# Side-chain swaps in a nanobody designed against an RGS domain-containing protein

The target was an RGS domain-containing protein from Actinopterygii.

Target sequence: MDPDKRKGKDRSRPLRYCLRSSQVPKTKGLSFEEMTQWSLSLERLLSSKYGIQIFQAFLKSEFSDENIEFWMVCEDYKKIRSSFRMSSRAKKIFKCYIQAEATREINIDHKTRDLIRTNVAAPTRECFNDAQRIVYNLMEKDSYPRFLRSDIYRSLLDSTSKSMM

Starting nanobody, numbered sequentially: QVQLVETGGGLVQPGGSLRLSCTASGFTFSYYRMNWVRQAPGKGLEWLSGIKRSSANTYYADSVKGRFTISRDNAKNTLYLQMNSLQPDDTAVYFCARGESPGYLKDFGYWGQGTQVTVSS

Folding the sequences together gives this model.
């Protein structure tokens, strides 16, 4: 019998995807070169562990950190091999981010929401792909340019630049 | 054409209350996050409060938390701001604002003409 189905510790790992992060980003070991890559594209920012943490802190200050949370849980969802865990996870993602009045409701159109509602009963690996793309595009068009102009990004960039000097 | 019309401003004594309304037209009100912002004389815009599509998802600036309450009535295309315990520092023109994107809370792309709130002893 798999203990992770009965113990809260293993289940608490997925809970971070439903719950907001409130931790201050840890930047020990962050380089100026890595930070300059973030300005080249959102893809590069989201490929960086530090980048995700700092961007999430920025999005929290704008009350839109559900967008990066959802994007991340979709990335993890696509890696699930077990049909049972995939089905269980899809229902949690729907409840936390997709259904109307969800505490971390993302902003997608009703057609996309209705399709996901239908599909979570027997979910595929692609179940959330369209919603993930919508959220990515929202961040890329709006939040990401503001992040690059934000005090959180620019102050940290200046700090890491001075460490090189 | 997107229209936002604020009403309910006026003169009130310190400690008083006012309720602002914002009537929306020209778009599907229930799809958009809505905001209240204000501009005091000689100052820039200050974001006060936001509400997502769901009325349960509300957010406040620290300066108004506990005193102001944002709400919406999607059936009436109306946004509200209940302001209690008003102080002279709350004197400003108050605007409601719609985001340029349904996924962006602090967007000031569309806003009304504003309503004046004056708190004076």
């Amino acid at each position: 019998m798999d203990p992770d189905k009965r113990k809260g510790k293993d289940r608490s790992r997925p809970l971070r995807y439903c719950l907001r992060s409130s931790q201050v980003p840890k930047t020990k070991g962050l380089s100026f070169e890595e930070m300059t890559q973030w300005s080249l594209s959102l893809e590069r920012l989201l490929s960086s562990k530090y980048g995700i943490q700092i961007f999430q802190a920025f999005l929290k200050s704008e009350f839109s950190d559900e967008n990066i949370e959802f994007w991340m849980v979709c990335e993890d969802y696509k890696k699930i091999r077990s049909s049972f865990r995939m089905s269980s996870r899809a229902k949690k993602i729907f409840k936390c981010y997709i259904q109307a009045e969800a505490t971390r409701e993302i902003n997608i159109d009703h057609k996309t929401r209705d399709l996901i509602r239908t599909n979570v009963a027997a979910p595929t690996r692609e179940c959330f792909n369209d919603a993930q793309r919508i959220v990515y595009n929202l961040m890329e068009k709006d939040s990401y340019p503001r992040f690059l102009r934000s005090d959180i990004y620019r102050s940290l960039l200046d700090s890491t630049s001075k460490s090189m000097m | 054409q997107v229209q936002l019309v604020e009403t309910g401003g006026g003169l009130v004594q310190p400690g008083g209350s006012l309720r602002l309304s914002c009537t929306a037209s020209g778009f599907t009100f229930s799809y958009y996050r809505m905001n209240w912002v204000r501009q005091a004389p000689g100052k820039g815009l200050e974001w006060l409060s936001g509400i997502k599509r769901s009325s349960a998802n509300t957010y406040y600036a620290d300066s108004v938390k506990g005193r102001f309450t944002i709400s919406r009535d999607n059936a009436k295309n109306t946004l509200y701001l209940q302001m209690n315990s008003l102080q002279p520092d709350d004197t400003a023109v108050y605007f409601c604002a719609r985001g340029e994107s349904p996924g962006y809370l602090k967007d000031f792309g569309y806003w009304g003409q504003g309503t004046q709130v004056t708190v004076s002893s």

All structures and effects on binding described here were computed, and none was measured in a laboratory.

## CDR3 beside target N107 and L138

Trial 1 combined G103L and K106R in CDR3 of the binder, and predicted binding was greatly improved. G103 had made no lasting contact, whereas leucine lay against target N107 and L138, plausibly covering surface that glycine left open. Neither lysine nor arginine at 106 engaged the target steadily. Binder Y31 gained a backbone hydrogen bond to target N107 as binder R53 lost its bond to that residue, and binder R33 gained one to the target F63 backbone. Leucine seemed the likelier contributor, but neither swap was tested alone. Both entered the parent sequence, the best design so far.

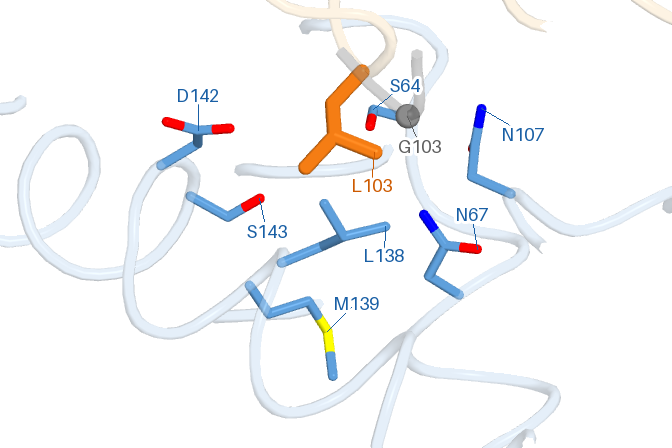
G103L is shown near target N107, L138 and D142, with the old side chain gray, the new one orange and target residues blue. Each close-up shows one of several predicted models, with close polar atoms joined by dashes; a bond that most other predictions lack is treated as absent in the text.

## CDR1 and CDR2 around target F63 and E66

In trial 2, R33F with S54N gave a much poorer predicted binder. R33, in CDR1, had formed a salt bridge with target E66, hydrogen-bonded to the F63 backbone and rested against S64. Phenylalanine, which has no charge or side-chain donor, only grazed the target. In CDR2, N54 exchanged serine's bond to the target E101 backbone for one to E105, and binder S55 lost its bonds to target E101. The parent sequence was retained.

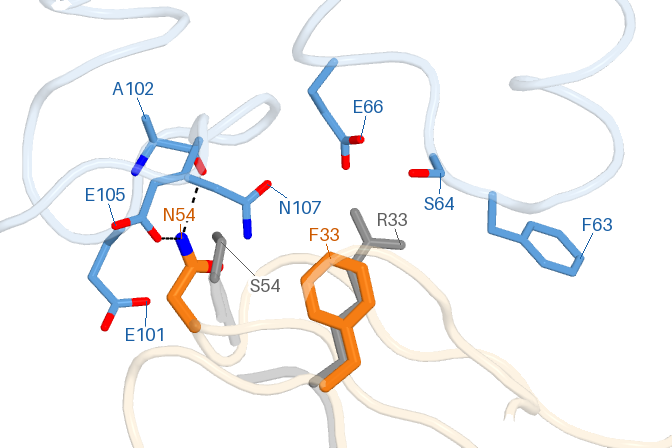
R33F and S54N are shown with target F63, E66, E101 and E105.

Trial 3, R33K with P102T, was predicted to be severely damaging. Lysine kept the positive charge but scarcely reached target E66, suggesting that the site needed arginine's length and branched hydrogen-bonding group. Threonine at 102 in CDR3, like proline, only brushed target N107, and binder Y31 lost its contacts with target N107 and I108. Neither swap was kept.

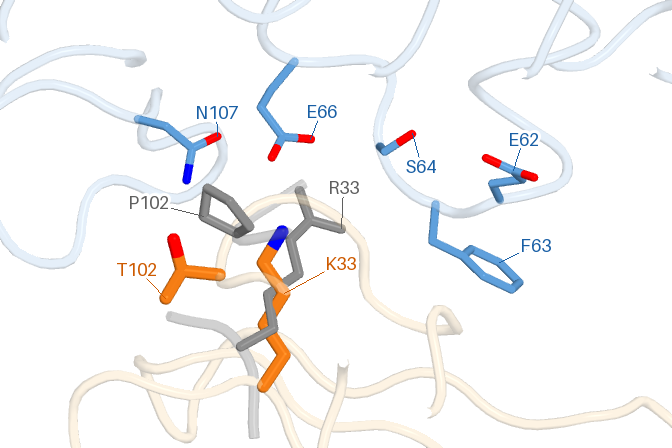
R33K and P102T appear beside target F63, E66 and N107.

With K52T and Y59L in CDR2, trial 4 was predicted to bind worse. K52 had supplied another salt bridge to target E66 and a hydrogen bond to the F63 backbone, and the short, neutral threonine made neither. L59 preserved tyrosine's contact with target F63, while binder Y31, R53 and S54 each lost hydrogen bonding. The parent sequence stood.

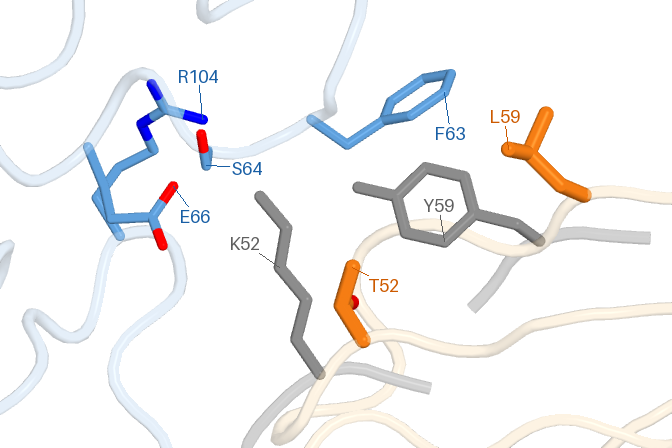
K52T and Y59L are drawn with target F63, S64, E66 and R104.

## CDR2 and CDR3 near target E62, F63 and T103

Trial 5 introduced P102D and Y104F, and predicted binding was sharply reduced. In the parent sequence, P102 had lightly touched target N107, and Y104 had leaned on target E62 and R146. The variant could not be placed reliably on the target, so contacts could not explain the result. It was set aside.

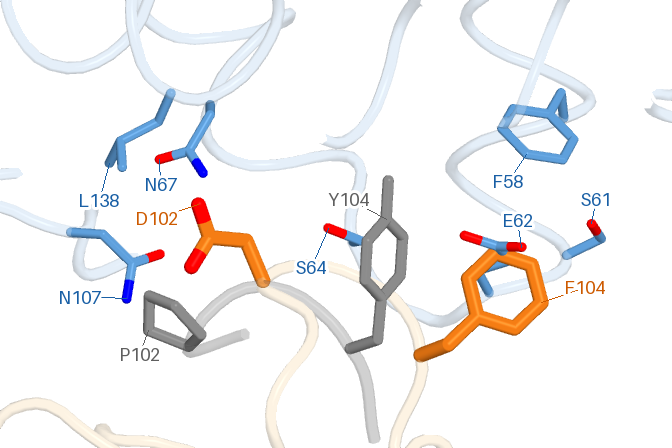
The P102D and Y104F variant is overlaid on the earlier design's pose near target E62, S64 and N107.

Trial 6 paired A56I with R106F and yielded a better predicted binder. Neither old residue had held a steady contact. In a shifted pose, I56 in CDR2 met target T103, and F106 in CDR3 settled against target F63. Added nonpolar contact probably helped, although the share of each swap was unresolved. Both joined the parent sequence.

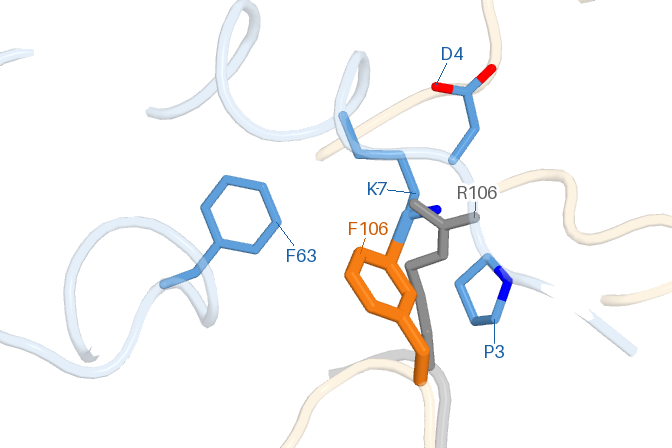
R106F is shown with target P3, D4, K7 and F63, the old binder overlaid on the new pose.

The S55A and L105I swaps of trial 7 were predicted to be damaging. Alanine kept the backbone hydrogen bond to target E101 but lacked the hydroxyl through which serine also bonded to it. I105 still contacted target F63, yet the pose moved and binder F106 lost that ring. Either loss could have mattered, and the pair was dropped.

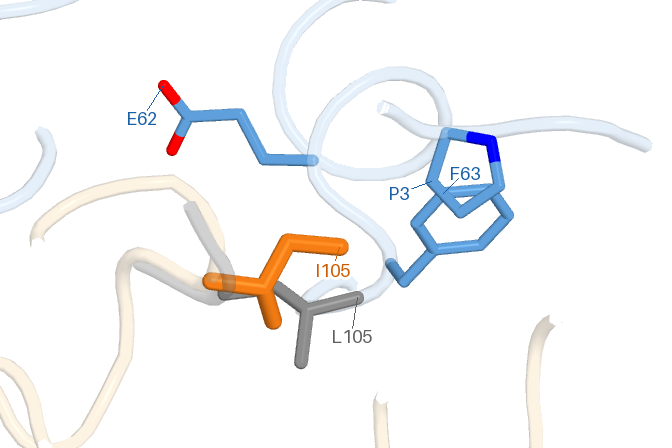
L105I appears with target P3, E62 and F63, the old binder superimposed on the new pose.

## The loops facing target E66, E101 and D142

Trial 8, carrying R33Y and S55G, was predicted to bind far worse. Tyrosine hydrogen-bonded to target N107 in place of arginine's bonds to the target E62 and F63 backbones and its salt bridge with E66. G55 lost serine's hold on target E101. New contacts in the altered pose, including binder L103 against target M139, apparently did not compensate. The parent sequence was unchanged.

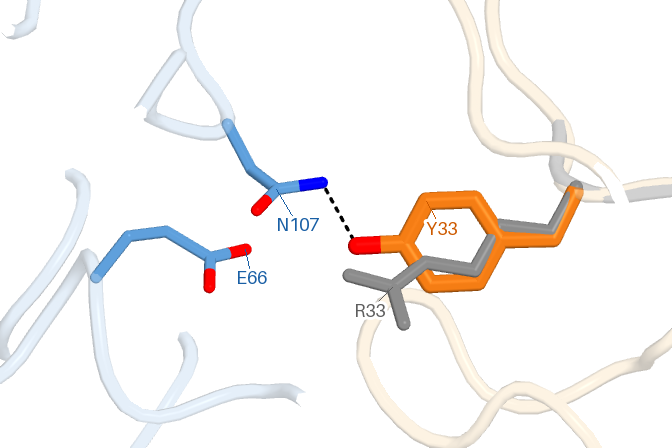
R33Y is drawn beside target E66 and N107, with the old binder placed on the new pose.

In trial 9, L105Y and F108V in CDR3 reduced predicted binding. Tyrosine lay against target F63 as leucine had, and V108 skimmed target L15 where phenylalanine had lacked a stable partner. The binder shifted, but the contacts offered no clear cause. Neither swap was carried forward.

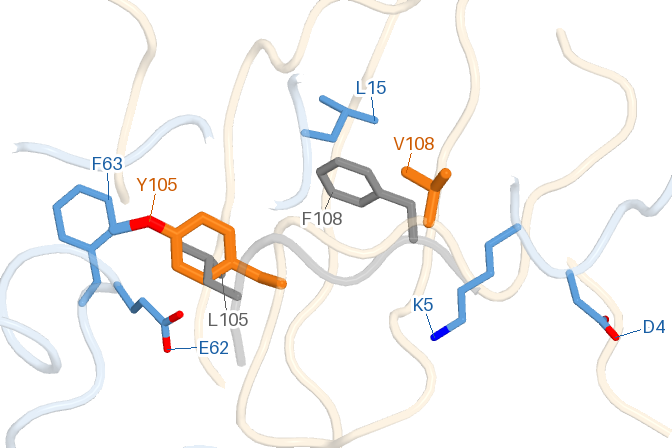
L105Y and F108V are shown near target L15, E62 and F63, with the old binder overlaid on the new pose.

Trial 10 joined S54M to L103V and produced a much poorer predicted binder. Serine had hydrogen-bonded to the backbones of target E101 and A102, which methionine's bulky, nonpolar side chain could not do. The shorter valine retained target D142 but no longer reached N107 or L138. The pose changed, and binder R33, R53 and S55 also lost contacts. The variant was discarded.

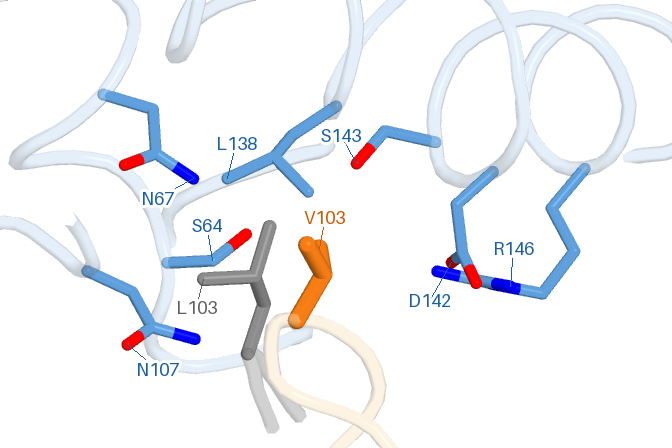
L103V is shown among target N107, L138, D142 and R146.

L103S and F106K, in trial 11, were predicted to be damaging. Serine traded leucine's packing against target N107, L138 and D142 for a hydrogen bond to D142, and lysine made only glancing contact with target F63 in the shifted pose. This was consistent with a preference for sizeable hydrophobic side chains at these positions. The parent sequence kept L103 and F106.

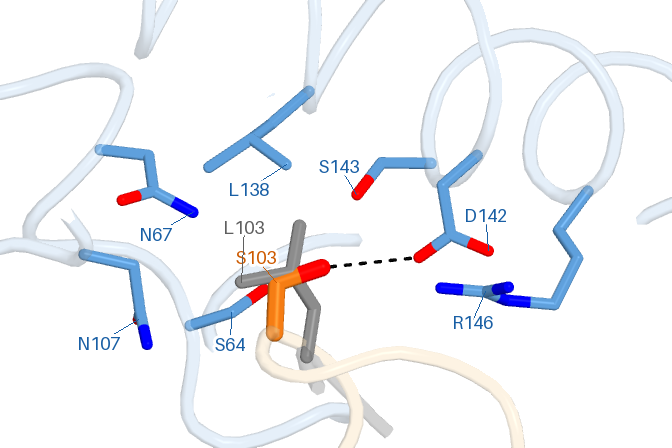
L103S appears with target N107, L138, D142 and S143.

## The loops around target E105 to H110

Trial 12 made the swaps S30I and F108M, and predicted binding was greatly reduced. Isoleucine at 30 in CDR1 lost serine's faint contact with target H110, while neither residue at 108 engaged the target steadily. The pose moved and binder Y31 left target N107. These small changes did not explain so large an effect. Both swaps were rejected.

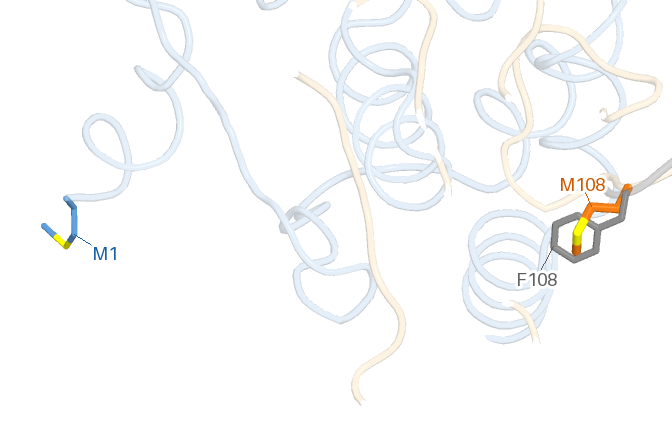
F108M is drawn with target M1.

Trial 13, R33H with R53T, was predicted to bind much worse. Histidine lost the R33 network around target E66. R53 in CDR2 had formed a salt bridge with target E105 and hydrogen bonds to the I106 and I108 backbones, whereas threonine barely reached this loop. Removing both arginines probably loosened separate polar anchors, and the binder shifted. The parent sequence remained.

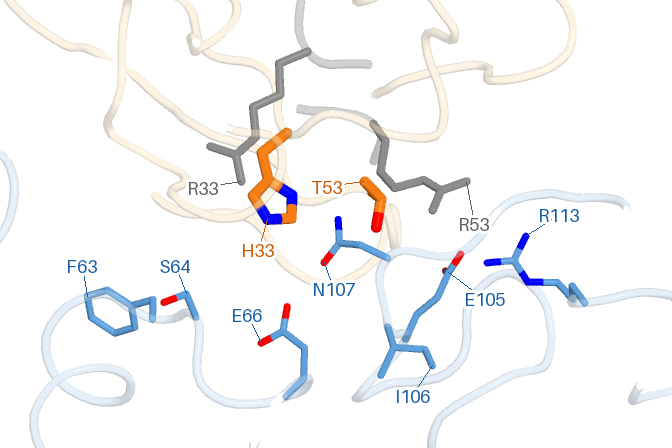
R33H and R53T are shown with target F63, E66, E105, I106 and N107.

In trial 14, R53N and Y104K were predicted to be strongly damaging. Asparagine gave up arginine's bonds and only brushed target N107, again suggesting a need for reach and charge. K104 stayed against target E62 and R146 but brought a positive charge close to that arginine. As the pose changed, binder S54 lost target E101 and binder Y31 lost target N107. Neither swap was adopted.

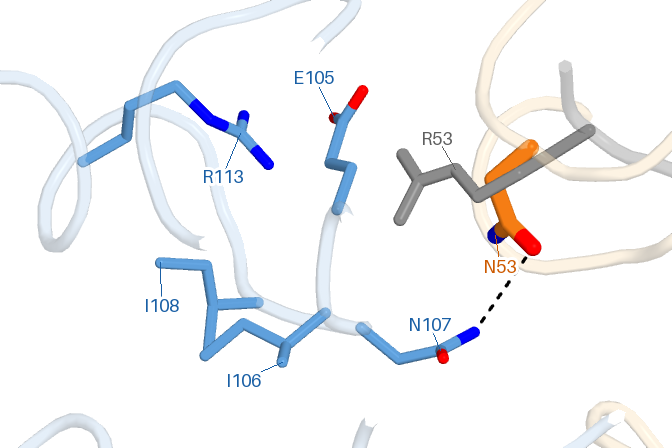
R53N appears beside target E105, I106, N107, I108 and R113.

Trial 15 combined Y31R and Y59F, giving a far poorer predicted binder. Arginine replaced tyrosine's packing against target N107 with hydrogen bonds, while F59 still met target F63. In the shifted pose, binder R33 lost target S64 and binder L103 lost target N107, so lost packing may have outweighed the new bonds. The parent sequence was retained.

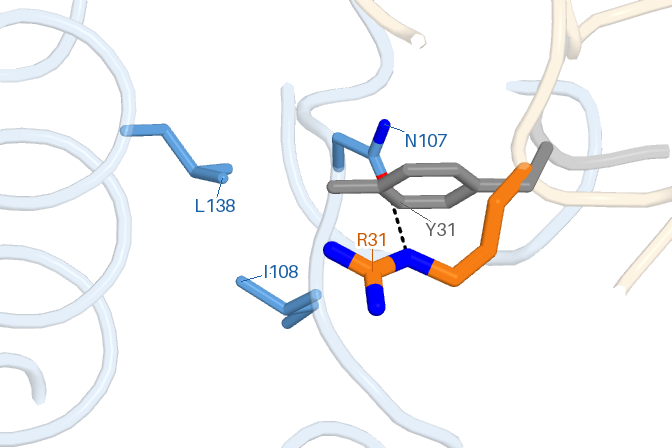
Y31R is shown with target N107, I108 and L138.

## The whole interface

The best design came from trial 6. It differed from the start by A56I, G103L and K106F and was predicted to bind far better, with a confidently modelled interface.

Final sequence: QVQLVETGGGLVQPGGSLRLSCTASGFTFSYYRMNWVRQAPGKGLEWLSGIKRSSINTYYADSVKGRFTISRDNAKNTLYLQMNSLQPDDTAVYFCARGESPLYLFDFGYWGQGTQVTVSS

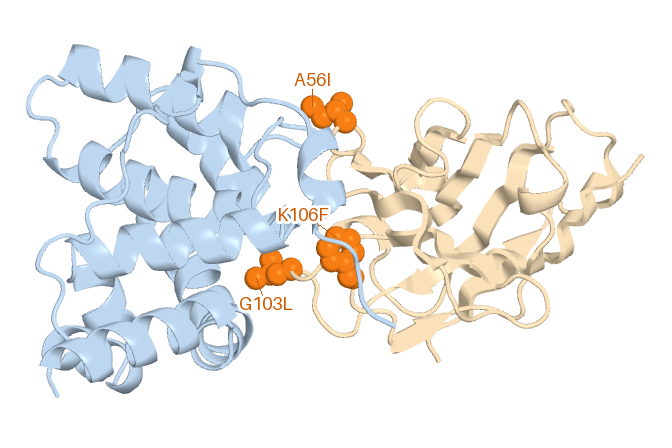
The final complex is shown with the target pale blue, the binder pale orange and side chains that differ from the start as orange spheres.

The predictions favored long, positive side chains facing the target's acidic residues and backbone: binder R33 and K52 at target E66 and F63, and binder R53 at target E105, I106 and I108. They also favored small hydroxyl-bearing residues at binder 54 and 55, beside target E101. Around these polar anchors, the preferred design placed hydrophobic or aromatic side chains: Y59, L105 and F106 on target F63, Y31 and L103 on target N107, I56 on target T103, and Y104 on target E62 and R146.

The predictions argued against replacing binder R33, even with lysine, shortening K52 or R53, removing the serine hydroxyls at 54 and 55, shrinking L103, or exchanging the contacting aromatic rings for positive charges. Because every swap was made in a pair, these preferences at individual positions remained inferences.